Client: The target is a DUF4238 domain-containing protein from Paracoccus: MANRSHYLPRASVISKLSVMDQALILDAHRRRLEEEAGRYVLKTCVGRREVLRSVRDRMRRLTKTANELGFWLDSEKEAT

The starting antibody Fv, numbered sequentially along each chain, is: VH: EVQLVESGGGLVQPGGSLRLSCAASGFTFSDYQMNWVRQAPGKGLEWVANISSDGDTTYYVDSVRGRFTISRDNAKNSLYLQMNSLRAEDTAVYYCARLLAFFTPAGGTEEAYWGQGTLVTVSS VL: DIQMTQSPSTLSASVGDRVTITCRASQSILSALAWYQQKPRKAPKLLIYKASNLASGVPSRFSGSGSGTEFTLTISSLQPDDFATYYCQQYFPSPYTFGGGTKVEIK

Modelled complex:
């Protein structure tokens, strides 16, 4: 049920799961963050910048947690 | 064009130390985890170590843990491998490599790049 | 750690032959498998990523298949340039691991 949280559990908690379940939890959280960012990319609403900054900060934390577990995540693709 | 250029290999006695360097160009070095891979003469490839893009997280093959230290300097686009307490079995060509990652962001790269390698010989 | 077992270790073949190399993982790596080609005194070259995707500039006679624990590299019609050593490599979790290699030699 942790995959419904806005915050990813610490690596020390996730590491107790099977390697497959660790990958699934990390991927589920990553997809939720990407979906959240995608909803705000084309919007012209108040608070858009704050939401996208928050998503970026959470993506950075997700990357650090994944790396600690040994699952490498490359940086976001740069704009063309 | 992506280039990785290793240096610092040479002949060293058992128990000695060497520091390998890798100069990266042609890509945003600080975006990628980086790896060292070695190959003993006439043998297969062996992954040695990697380091996260920010430098905070490292992994090592068991045989080098405690003796080798991987590090990076993102301002200089450089990757390093400090090798201490060297043994004859560490004799190999050492490659600097940008390898694939399991998680790729939307539109992420699906490419791997290797340097040409630097030879480390550990011999009495 | 995930062990990668590659077979055969050596394979003799003639130009035009269909060549098949097998790689097995000690536990599921999903499709996080790469195939590399290496010629003497050269760095490895990526052929296949994600088990079945052809890397840029790689001839279409190379193909990959499999998922989970069993993977295959196939060369549909061996060419003179294909005599080399081939390695599989898992990139699911660290530590990354390579198979032992398959040397493809001229018969």
């Amino acid at each position: 049920m942790a995959n419904r949280s806005h915050y990813l559990p610490r690596a020390s908690v996730i590491s107790k799961l099977s390697v497959m379940d660790q990958a699934l939890i990390l991927d589920a959280h990553r997809r939720r963050l990407e979906e959240e960012a995608g909803r705000y990319v084309l919007k012209t609403c108040v608070g858009r910048r704050e939401v996208l900054r928050s998503v970026r900060d959470r993506m950075r934390r997700l990357t650090k947690t994944a790396n600690e577990l040994g699952f490498w995540l490359d940086s976001e693709k740069e704009a063309t | 064009e992506v280039q990785l250029v290793e240096s610092g290999g040479g002949l060293v006695q058992p128990g000695g130390s060497l520091r390998l360097s890798c100069a990266a160009s042609g890509f945003t070095f600080s975006d990628y985890q980086m790896n060292w891979v070695r190959q003993a003469p006439g043998k297969g490839l062996e992954w040695v170590a990697n380091i996260s893009s920010d430098g905070d997280t490292t992994y090592y093959v068991d045989s080098v843990r405690g003796r080798f230290t991987i590090s990076r300097d993102n301002a200089k686009n450089s990757l390093y491998l400090q090798m201490n307490s060297l043994r004859a079995e560490d004799t190999a060509v050492y490659y600097c490599a940008r390898l694939l990652a399991f998680f790729t962001p939307a539109g992420g790269t699906e490419e791997a790049y290797w340097g040409q390698g630097t030879l480390v010989t550990v011999s009495s | 750690d995930i062990q990668m077992t590659q077979s055969p270790s050596t394979l003799s073949a003639s130009v035009g032959d269909r060549v098949t190399i097998t790689c097995r993982a000690s536990q599921s790596i999903l499709s996080a498998l790469a195939w590399y080609q290496q010629k003497p005194r050269k760095a490895p070259k990526l052929l296949i990523y994600k088990a079945s995707n052809l890397a840029s500039g790689v001839p279409s006679r190379f193909s990959g298949s499999g998922s989970g624990t069993e993977f295959t590299l196939t060369i549909s019609s061996l060419q003179p340039d294909d005599f080399a050593t081939y390695y599989c490599q898992q990139y699911f979790p660290s530590p990354y691991t390579f198979g032992g290699g398959t040397k493809v030699e001229i018969k």

Where is the site?

Consultant: It spans a target loop, Gly70 to Ser75, and helices carrying Val19 to Glu34, Met59 to Leu69 and Glu76 to Glu78. Both antibody chains gather around target Trp72. I label antibody residues heavy or light; unlabelled residues are the target's. Every structure and binding change here is computed, not measured.

Client: Tell me what heavy Asp54Trp with heavy Thr57Arg does to affinity.

Consultant: Lowers it, by prediction. In CDR-H2, heavy Asp54 grazes Lys64, while heavy Thr57 rests against Asn67 and Trp72. The variant has no reliable pose, but added bulk and positive charge near a lysine may fit poorly. The starting design remains the incumbent, our best so far.

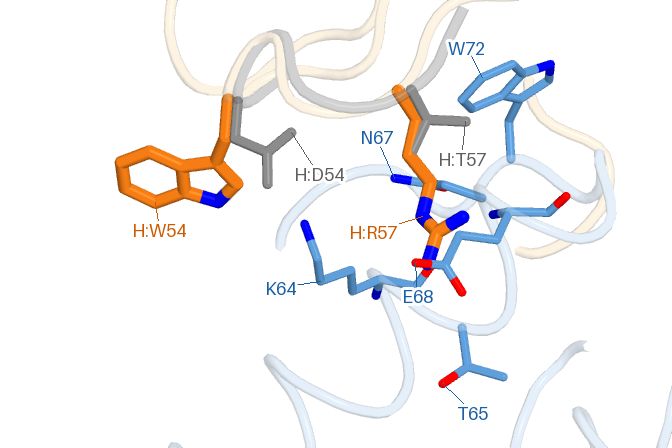
Heavy Asp54Trp and Thr57Arg overlaid on the earlier pose near Lys64, Asn67 and Trp72, with old side chains gray, new ones orange and target residues blue. These views use one predicted model apiece and draw its polar contacts as dashes; some don't hold up in repeat predictions, and the text doesn't count them.

Client: Does the variant with heavy Ser52Trp and light Phe92Ile lose affinity?

Consultant: Yes, predicted affinity is lost. Heavy Ser52 touches Trp72, and light Phe92, in CDR-L3, covers hydrophobic Val19, Met20, Ala23 and Phe71. With the new pose uncertain, crowding and lost aromatic coverage are both possible.

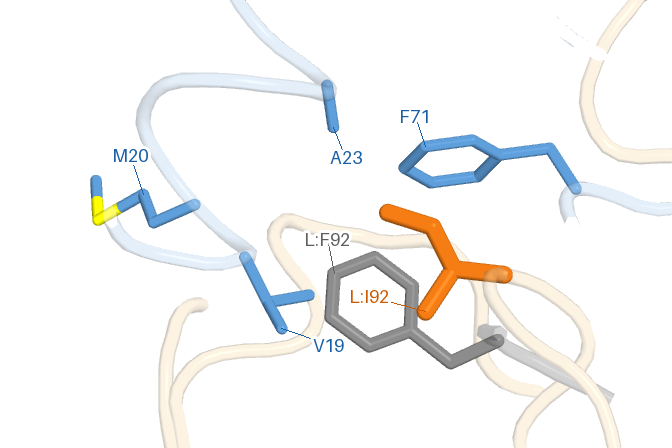
Light Phe92Ile with Val19, Met20, Ala23 and Phe71.

Client: What verdict would you give heavy Asn50Tyr with heavy Phe103Trp?

Consultant: Unfavourable; modelled binding goes down. Heavy Asn50 borders Trp72. Heavy Phe103, in CDR-H3, lies against Leu26, Asp27, Arg30, Phe71 and Leu73, its backbone hydrogen-bonding to those of Trp72 and Asp74. Both replacements add bulk, but no dependable structure shows whether either clashes.

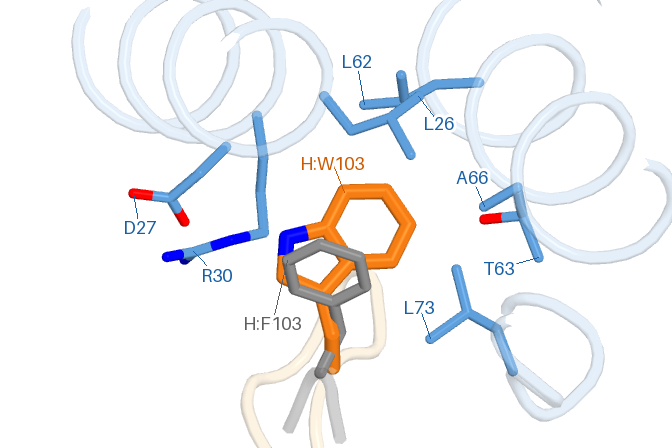
Heavy Phe103Trp with Leu26, Asp27, Arg30 and Leu73.

Client: What do heavy Asn50Met and heavy Phe103Asn do to affinity?

Consultant: Lower the predicted affinity. The pose is again unresolved. Polar asparagine may suit the Leu26 and Leu73 surface poorly, though methionine beside Trp72 could also be responsible.

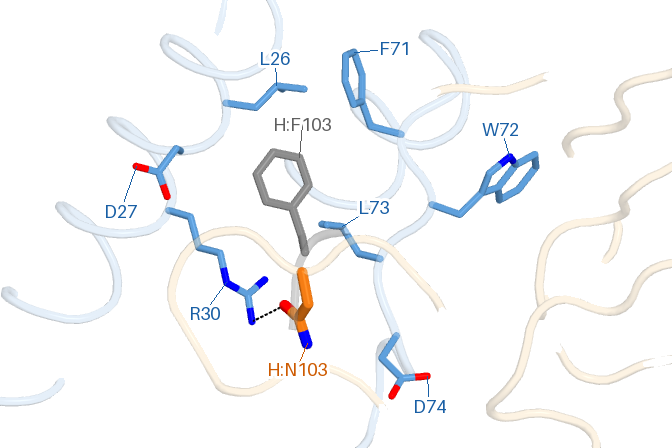
Heavy Phe103Asn with Leu26, Phe71 and Leu73.

Client: Does heavy Tyr32Val with light Pro93Ile cost affinity?

Consultant: No, it gains predicted affinity, and this pair enters the incumbent. Heavy Val32, in CDR-H1, keeps the tyrosine's contact with Asp74. Light Ile93 touches Gly70 as well as the Phe71 that proline reached. Broader nonpolar coverage of the loop may help, although neither replacement is tested alone.

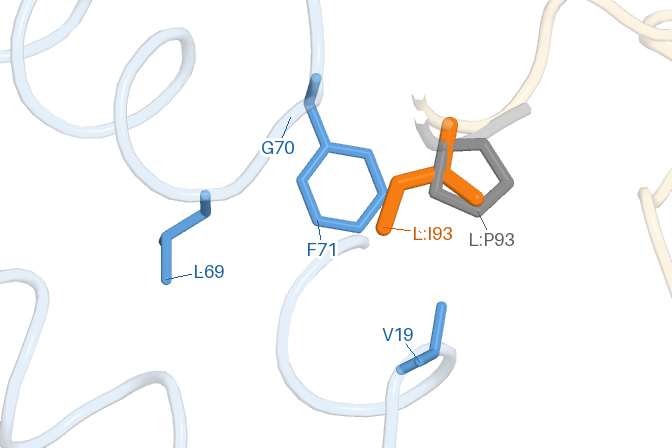
Light Pro93Ile with Gly70 and Phe71.

Client: Your verdict on heavy Asp54His with light Phe92Gln?

Consultant: Strongly unfavourable; computed binding falls a long way. In the incumbent, heavy Asp54 forms a salt bridge with Lys64, and light Phe92 covers Val19, Ala23 and Phe71. The variant cannot be placed reliably, but it removes the acid and offers an amide to a greasy patch.

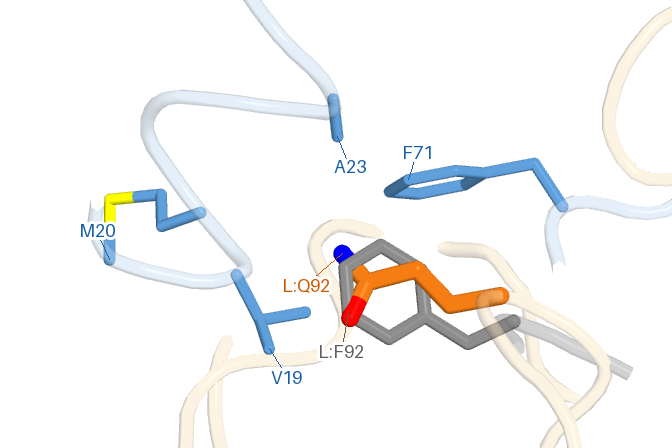
Light Phe92Gln with Val19, Ala23 and Phe71.

Client: Tell me what heavy Phe103Val with light Ser94Asp does.

Consultant: Lowers predicted affinity sharply. Light Ser94 hydrogen-bonds to Trp72 and pairs backbone to backbone with Gly70. No trustworthy pose emerges. Aspartate may put charge where it is hard to satisfy, and valine may fall short of the helix that heavy Phe103 reaches.

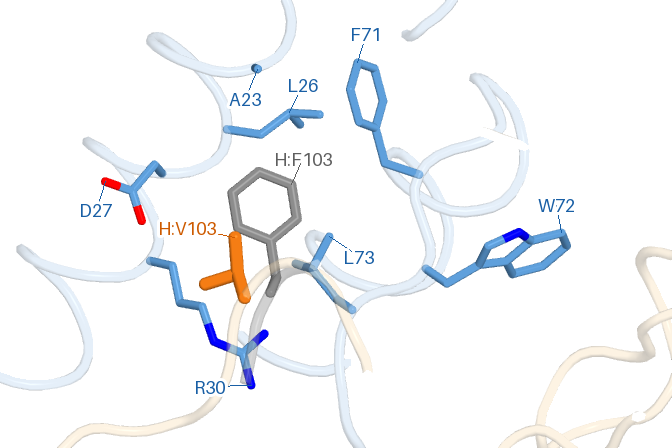
Heavy Phe103Val with Ala23, Leu26, Asp27 and Arg30.

Client: Does the heavy Thr109Leu, light Ile93Phe variant lose affinity?

Consultant: Yes, in the prediction. Heavy Thr109, in CDR-H3, only brushes Asp74, while light Ile93 sits against Gly70 and Phe71. A rigid ring might fit there less well, but without a settled pose the cause stays open.

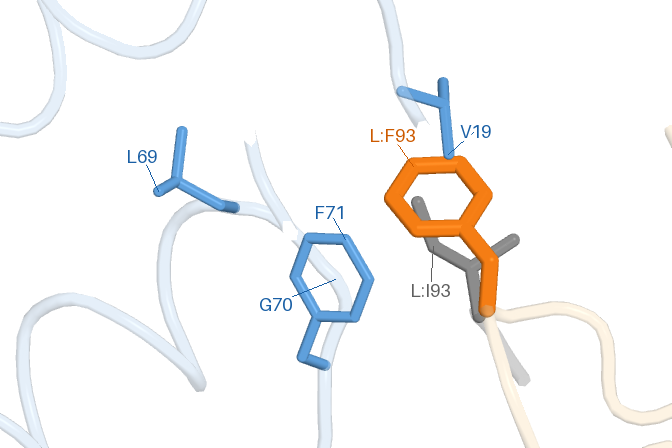
Light Ile93Phe with Gly70 and Phe71.

Client: How would you judge heavy Ala101Val with light Ser94Lys?

Consultant: Very unfavourable; expected binding drops steeply. Heavy Ala101 nestles against Trp72 and Asp74, and light Ser94 also meets Trp72. The new arrangement is uncertain, but larger side chains could crowd that loop.

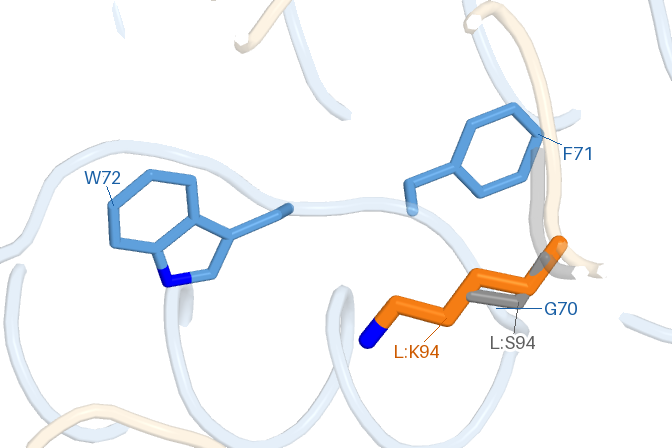
Light Ser94Lys with Gly70, Phe71 and Trp72.

Client: What happens to affinity with heavy Thr57Ser and light Ser94Ile?

Consultant: It is predicted to fall greatly, with no convincing pose. Heavy position 57 loses a methyl beside Asn67 and Trp72. Light position 94 loses the hydroxyl that probably makes its bond to Trp72.

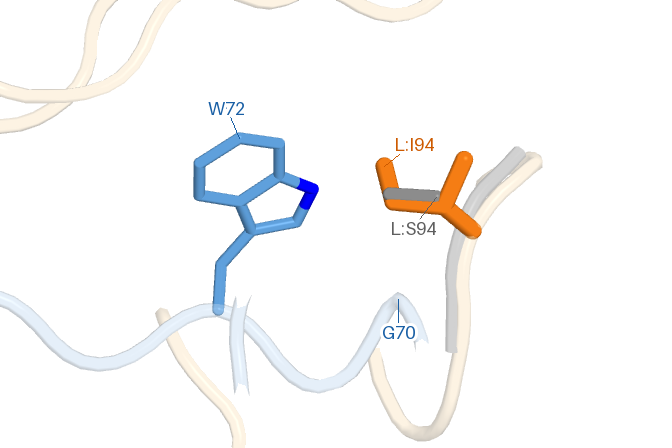
Light Ser94Ile with Gly70 and Trp72.

Client: Is affinity lost with heavy Thr57Asn and heavy Phe103Ile?

Consultant: Yes, modelled affinity is lost. Asparagine changes the shape presented to Asn67 and Trp72, and isoleucine, branched next to its backbone, may sit awkwardly by Leu73. Both are guesses, since the variant's placement is unreliable.

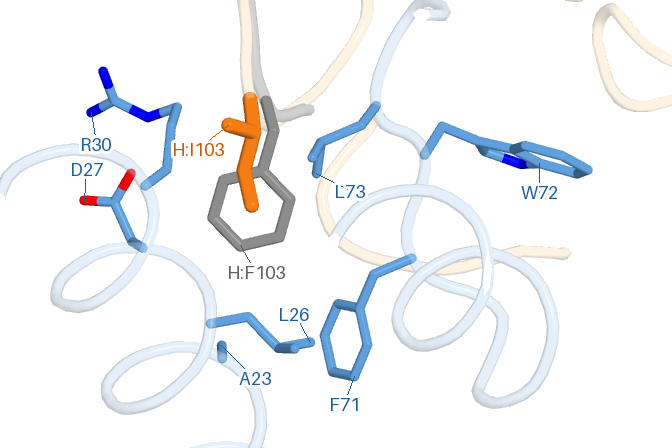
Heavy Phe103Ile with Leu26, Phe71 and Leu73.

Client: What verdict for heavy Thr104Asn with light Leu30Ala?

Consultant: Unfavourable; predicted binding goes down. Heavy position 104 just skims Arg30 either way. In CDR-L1, light Leu30 leans on Met20, which alanine scarcely reaches. Light Phe92 picks up contact with Met20, but perhaps too little to compensate.

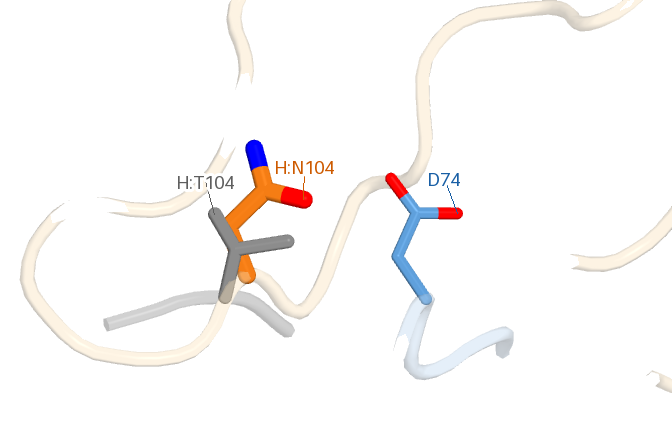
Heavy Thr104Asn with Asp74.

Client: Tell me what heavy Asp56Glu with light Ser94Tyr does.

Consultant: Lowers computed affinity greatly, leaving the pose undetermined. Heavy Asp56 forms a salt bridge with Lys64; glutamate keeps the charge but lengthens the reach. Tyrosine is far bulkier than the serine beside Trp72. Every round replacing light Ser94 shows a large predicted loss, suggesting a need for something small and polar, though each includes another replacement.

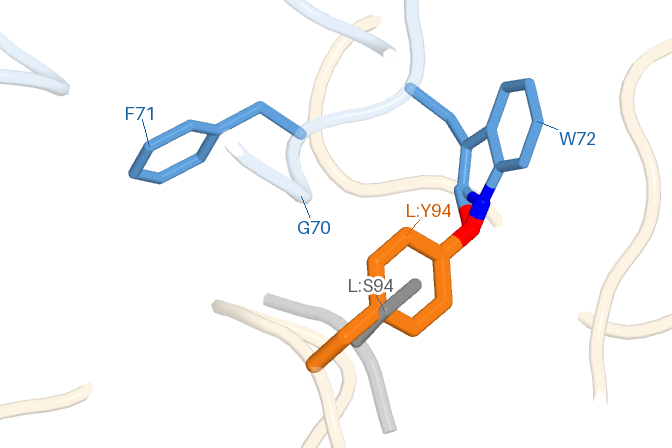
Light Ser94Tyr with Gly70, Phe71 and Trp72.

Client: Does the variant with heavy Phe103Trp and heavy Pro105Trp lose affinity?

Consultant: No, it gains a great deal of predicted affinity and becomes the incumbent. Heavy Trp103 keeps the phenylalanine's contacts and adds a hydrogen bond to Asp27. Heavy Pro105 hardly meets Asp74 and Ser75, whereas tryptophan spreads across Arg30, Leu33, Glu34, Met59, Leu62, Leu73, Ser75 and Glu76 and hydrogen-bonds to Thr63. Light Phe92 also gains Met20.

Filling that partly hydrophobic space between helices is a plausible explanation, though the replacements are not separated. Heavy Phe103Trp also appears in the losing pair with heavy Asn50Tyr, so context matters.

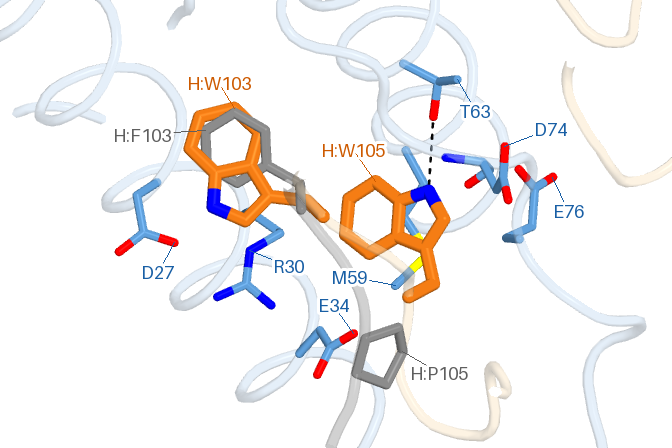
Heavy Phe103Trp and Pro105Trp with Asp27, Arg30, Glu34, Met59 and Thr63.

Client: Your verdict on heavy Gln33His, Tyr59Trp and Trp103Leu together?

Consultant: Favourable; modelled binding goes up, and all three carry forward. Heavy His33 keeps the glutamine's contacts with Trp72 and Asp74 and adds a hydrogen bond to Asp74. Heavy Trp59 trades backbone partners Glu68 and Gly70 for Asn67, and extends its packing from Gly70 and Trp72 to Leu69.

Heavy Leu103 covers less, retaining Asp27, Leu73 and the backbone bond to Trp72, while heavy Trp105 loses its bond to Thr63. Heavy Phe102 gains Ala23, and heavy Thr104 a backbone bond to Arg30. The gains may outweigh the losses; evidently heavy position 103 need not be aromatic here.

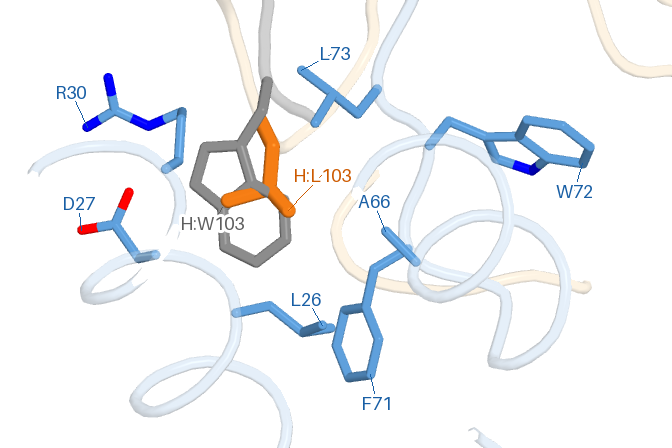
Heavy Trp103Leu with Asp27, Trp72 and Leu73.

Client: What do heavy Asp31His and heavy Leu103Met do to affinity?

Consultant: Leave it about unchanged in the prediction, so the incumbent stays. Heavy His31 keeps the backbone bond to Ser75 but shifts its packing from there to Lys77 and Glu78. Methionine preserves the leucine's contacts and adds Leu26. The extra contact brings no evident benefit.

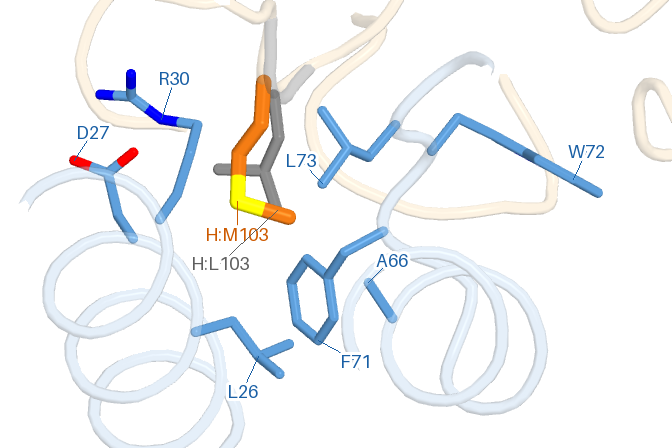
Heavy Leu103Met with Leu26, Asp27 and Leu73.

Client: Does heavy Ser53Val with heavy Leu103Pro lose affinity?

Consultant: Yes, expected affinity is lost. Heavy position 53 moves from grazing Ser75 to pressing on Asp74. Proline gives up Asp27, Leu73 and the backbone bond to Trp72, perhaps because it has no amide hydrogen to donate. The pose shifts, and heavy His33, Asn50 and Ser52 lose their packing on Trp72. A salt bridge gained between heavy Asp54 and Lys64 apparently cannot offset that.

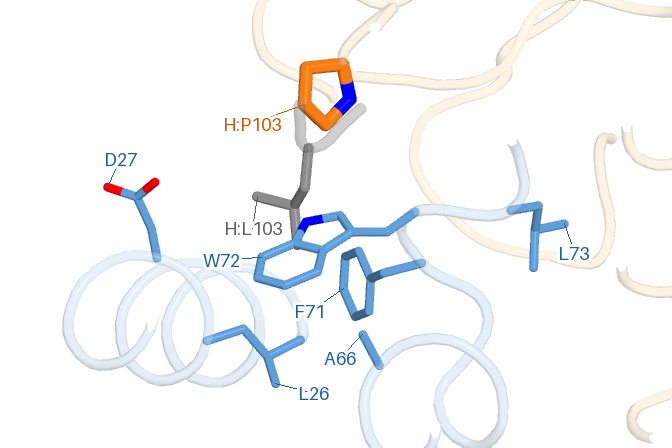
Heavy Leu103Pro with Asp27, Trp72 and Leu73.

Client: What verdict would you give heavy Ala106Asp with light Tyr96Phe?

Consultant: Unfavourable; predicted binding goes down. Heavy Asp106 keeps the backbone bond to Glu34 but brings negative charge near Glu34 and Glu76, making repulsion a likely contributor. Light position 96 still touches Trp72 without its hydroxyl. Heavy Phe102 loses a backbone bond to Trp72, although heavy Asn50 gains a bond to that residue and heavy Trp105 regains Thr63.

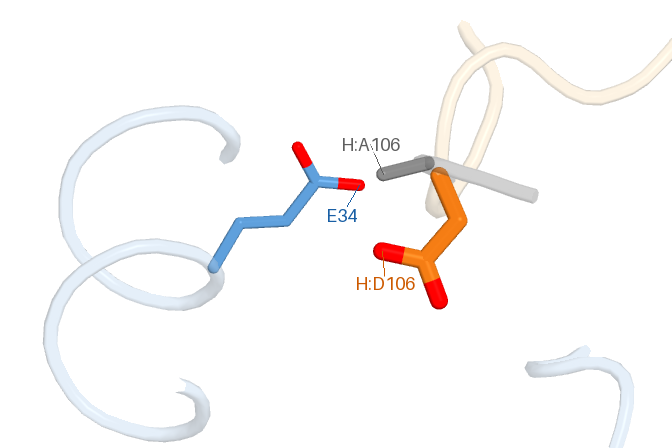
Heavy Ala106Asp with Glu34.

Client: Which design comes out best?

Consultant: The incumbent, carrying heavy Tyr32Val, Gln33His, Tyr59Trp, Phe103Leu and Pro105Trp, plus light Pro93Ile. It is predicted to bind far better than the start, with a confidently modelled interface.

Its sequence is: VH: EVQLVESGGGLVQPGGSLRLSCAASGFTFSDVHMNWVRQAPGKGLEWVANISSDGDTTWYVDSVRGRFTISRDNAKNSLYLQMNSLRAEDTAVYYCARLLAFLTWAGGTEEAYWGQGTLVTVSS VL: DIQMTQSPSTLSASVGDRVTITCRASQSILSALAWYQQKPRKAPKLLIYKASNLASGVPSRFSGSGSGTEFTLTISSLQPDDFATYYCQQYFISPYTFGGGTKVEIK

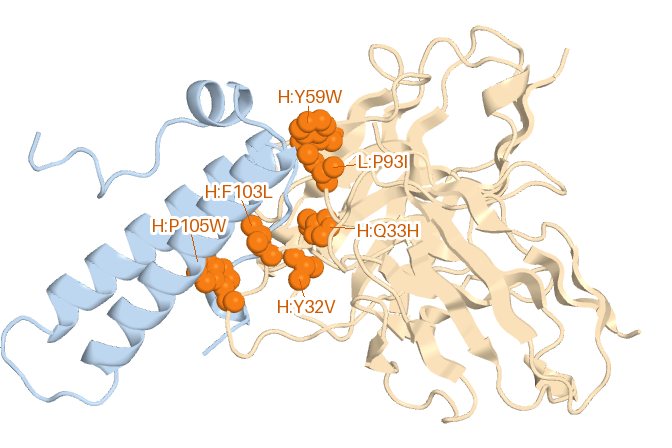
The final complex, with the target pale blue, the binder pale orange and side chains that differ from the start as orange spheres.

Client: So what does this target want from a binder?

Consultant: The predictions favour a close grip on the target loop, with the caveat that replacements always come in combination. Trp72 is enclosed by compact heavy Asn50, Ser52, Thr57 and Ala101, aromatic heavy His33 and Trp59, and light Tyr96. Small, polar light Ser94 and the backbones of heavy Phe102 and Leu103 supply hydrogen bonds.

On the helices, they favour a large aromatic at heavy 105, reaching Leu33, Met59 and Leu62. Heavy 103 accommodates leucine, methionine or an aromatic, depending on its neighbours. Hydrophobic light Leu30, Phe92 and Ile93 cover the patch formed by Val19, Met20, Ala23 and Phe71. At the edges, heavy Asp56 pairs with Lys64 and heavy Arg98 with Glu78.

They argue against replacing light Ser94, enlarging the compact residues around Trp72, trimming the light chain's hydrophobic cover, putting proline at heavy 103, or placing an acid beside Glu34 and Glu76.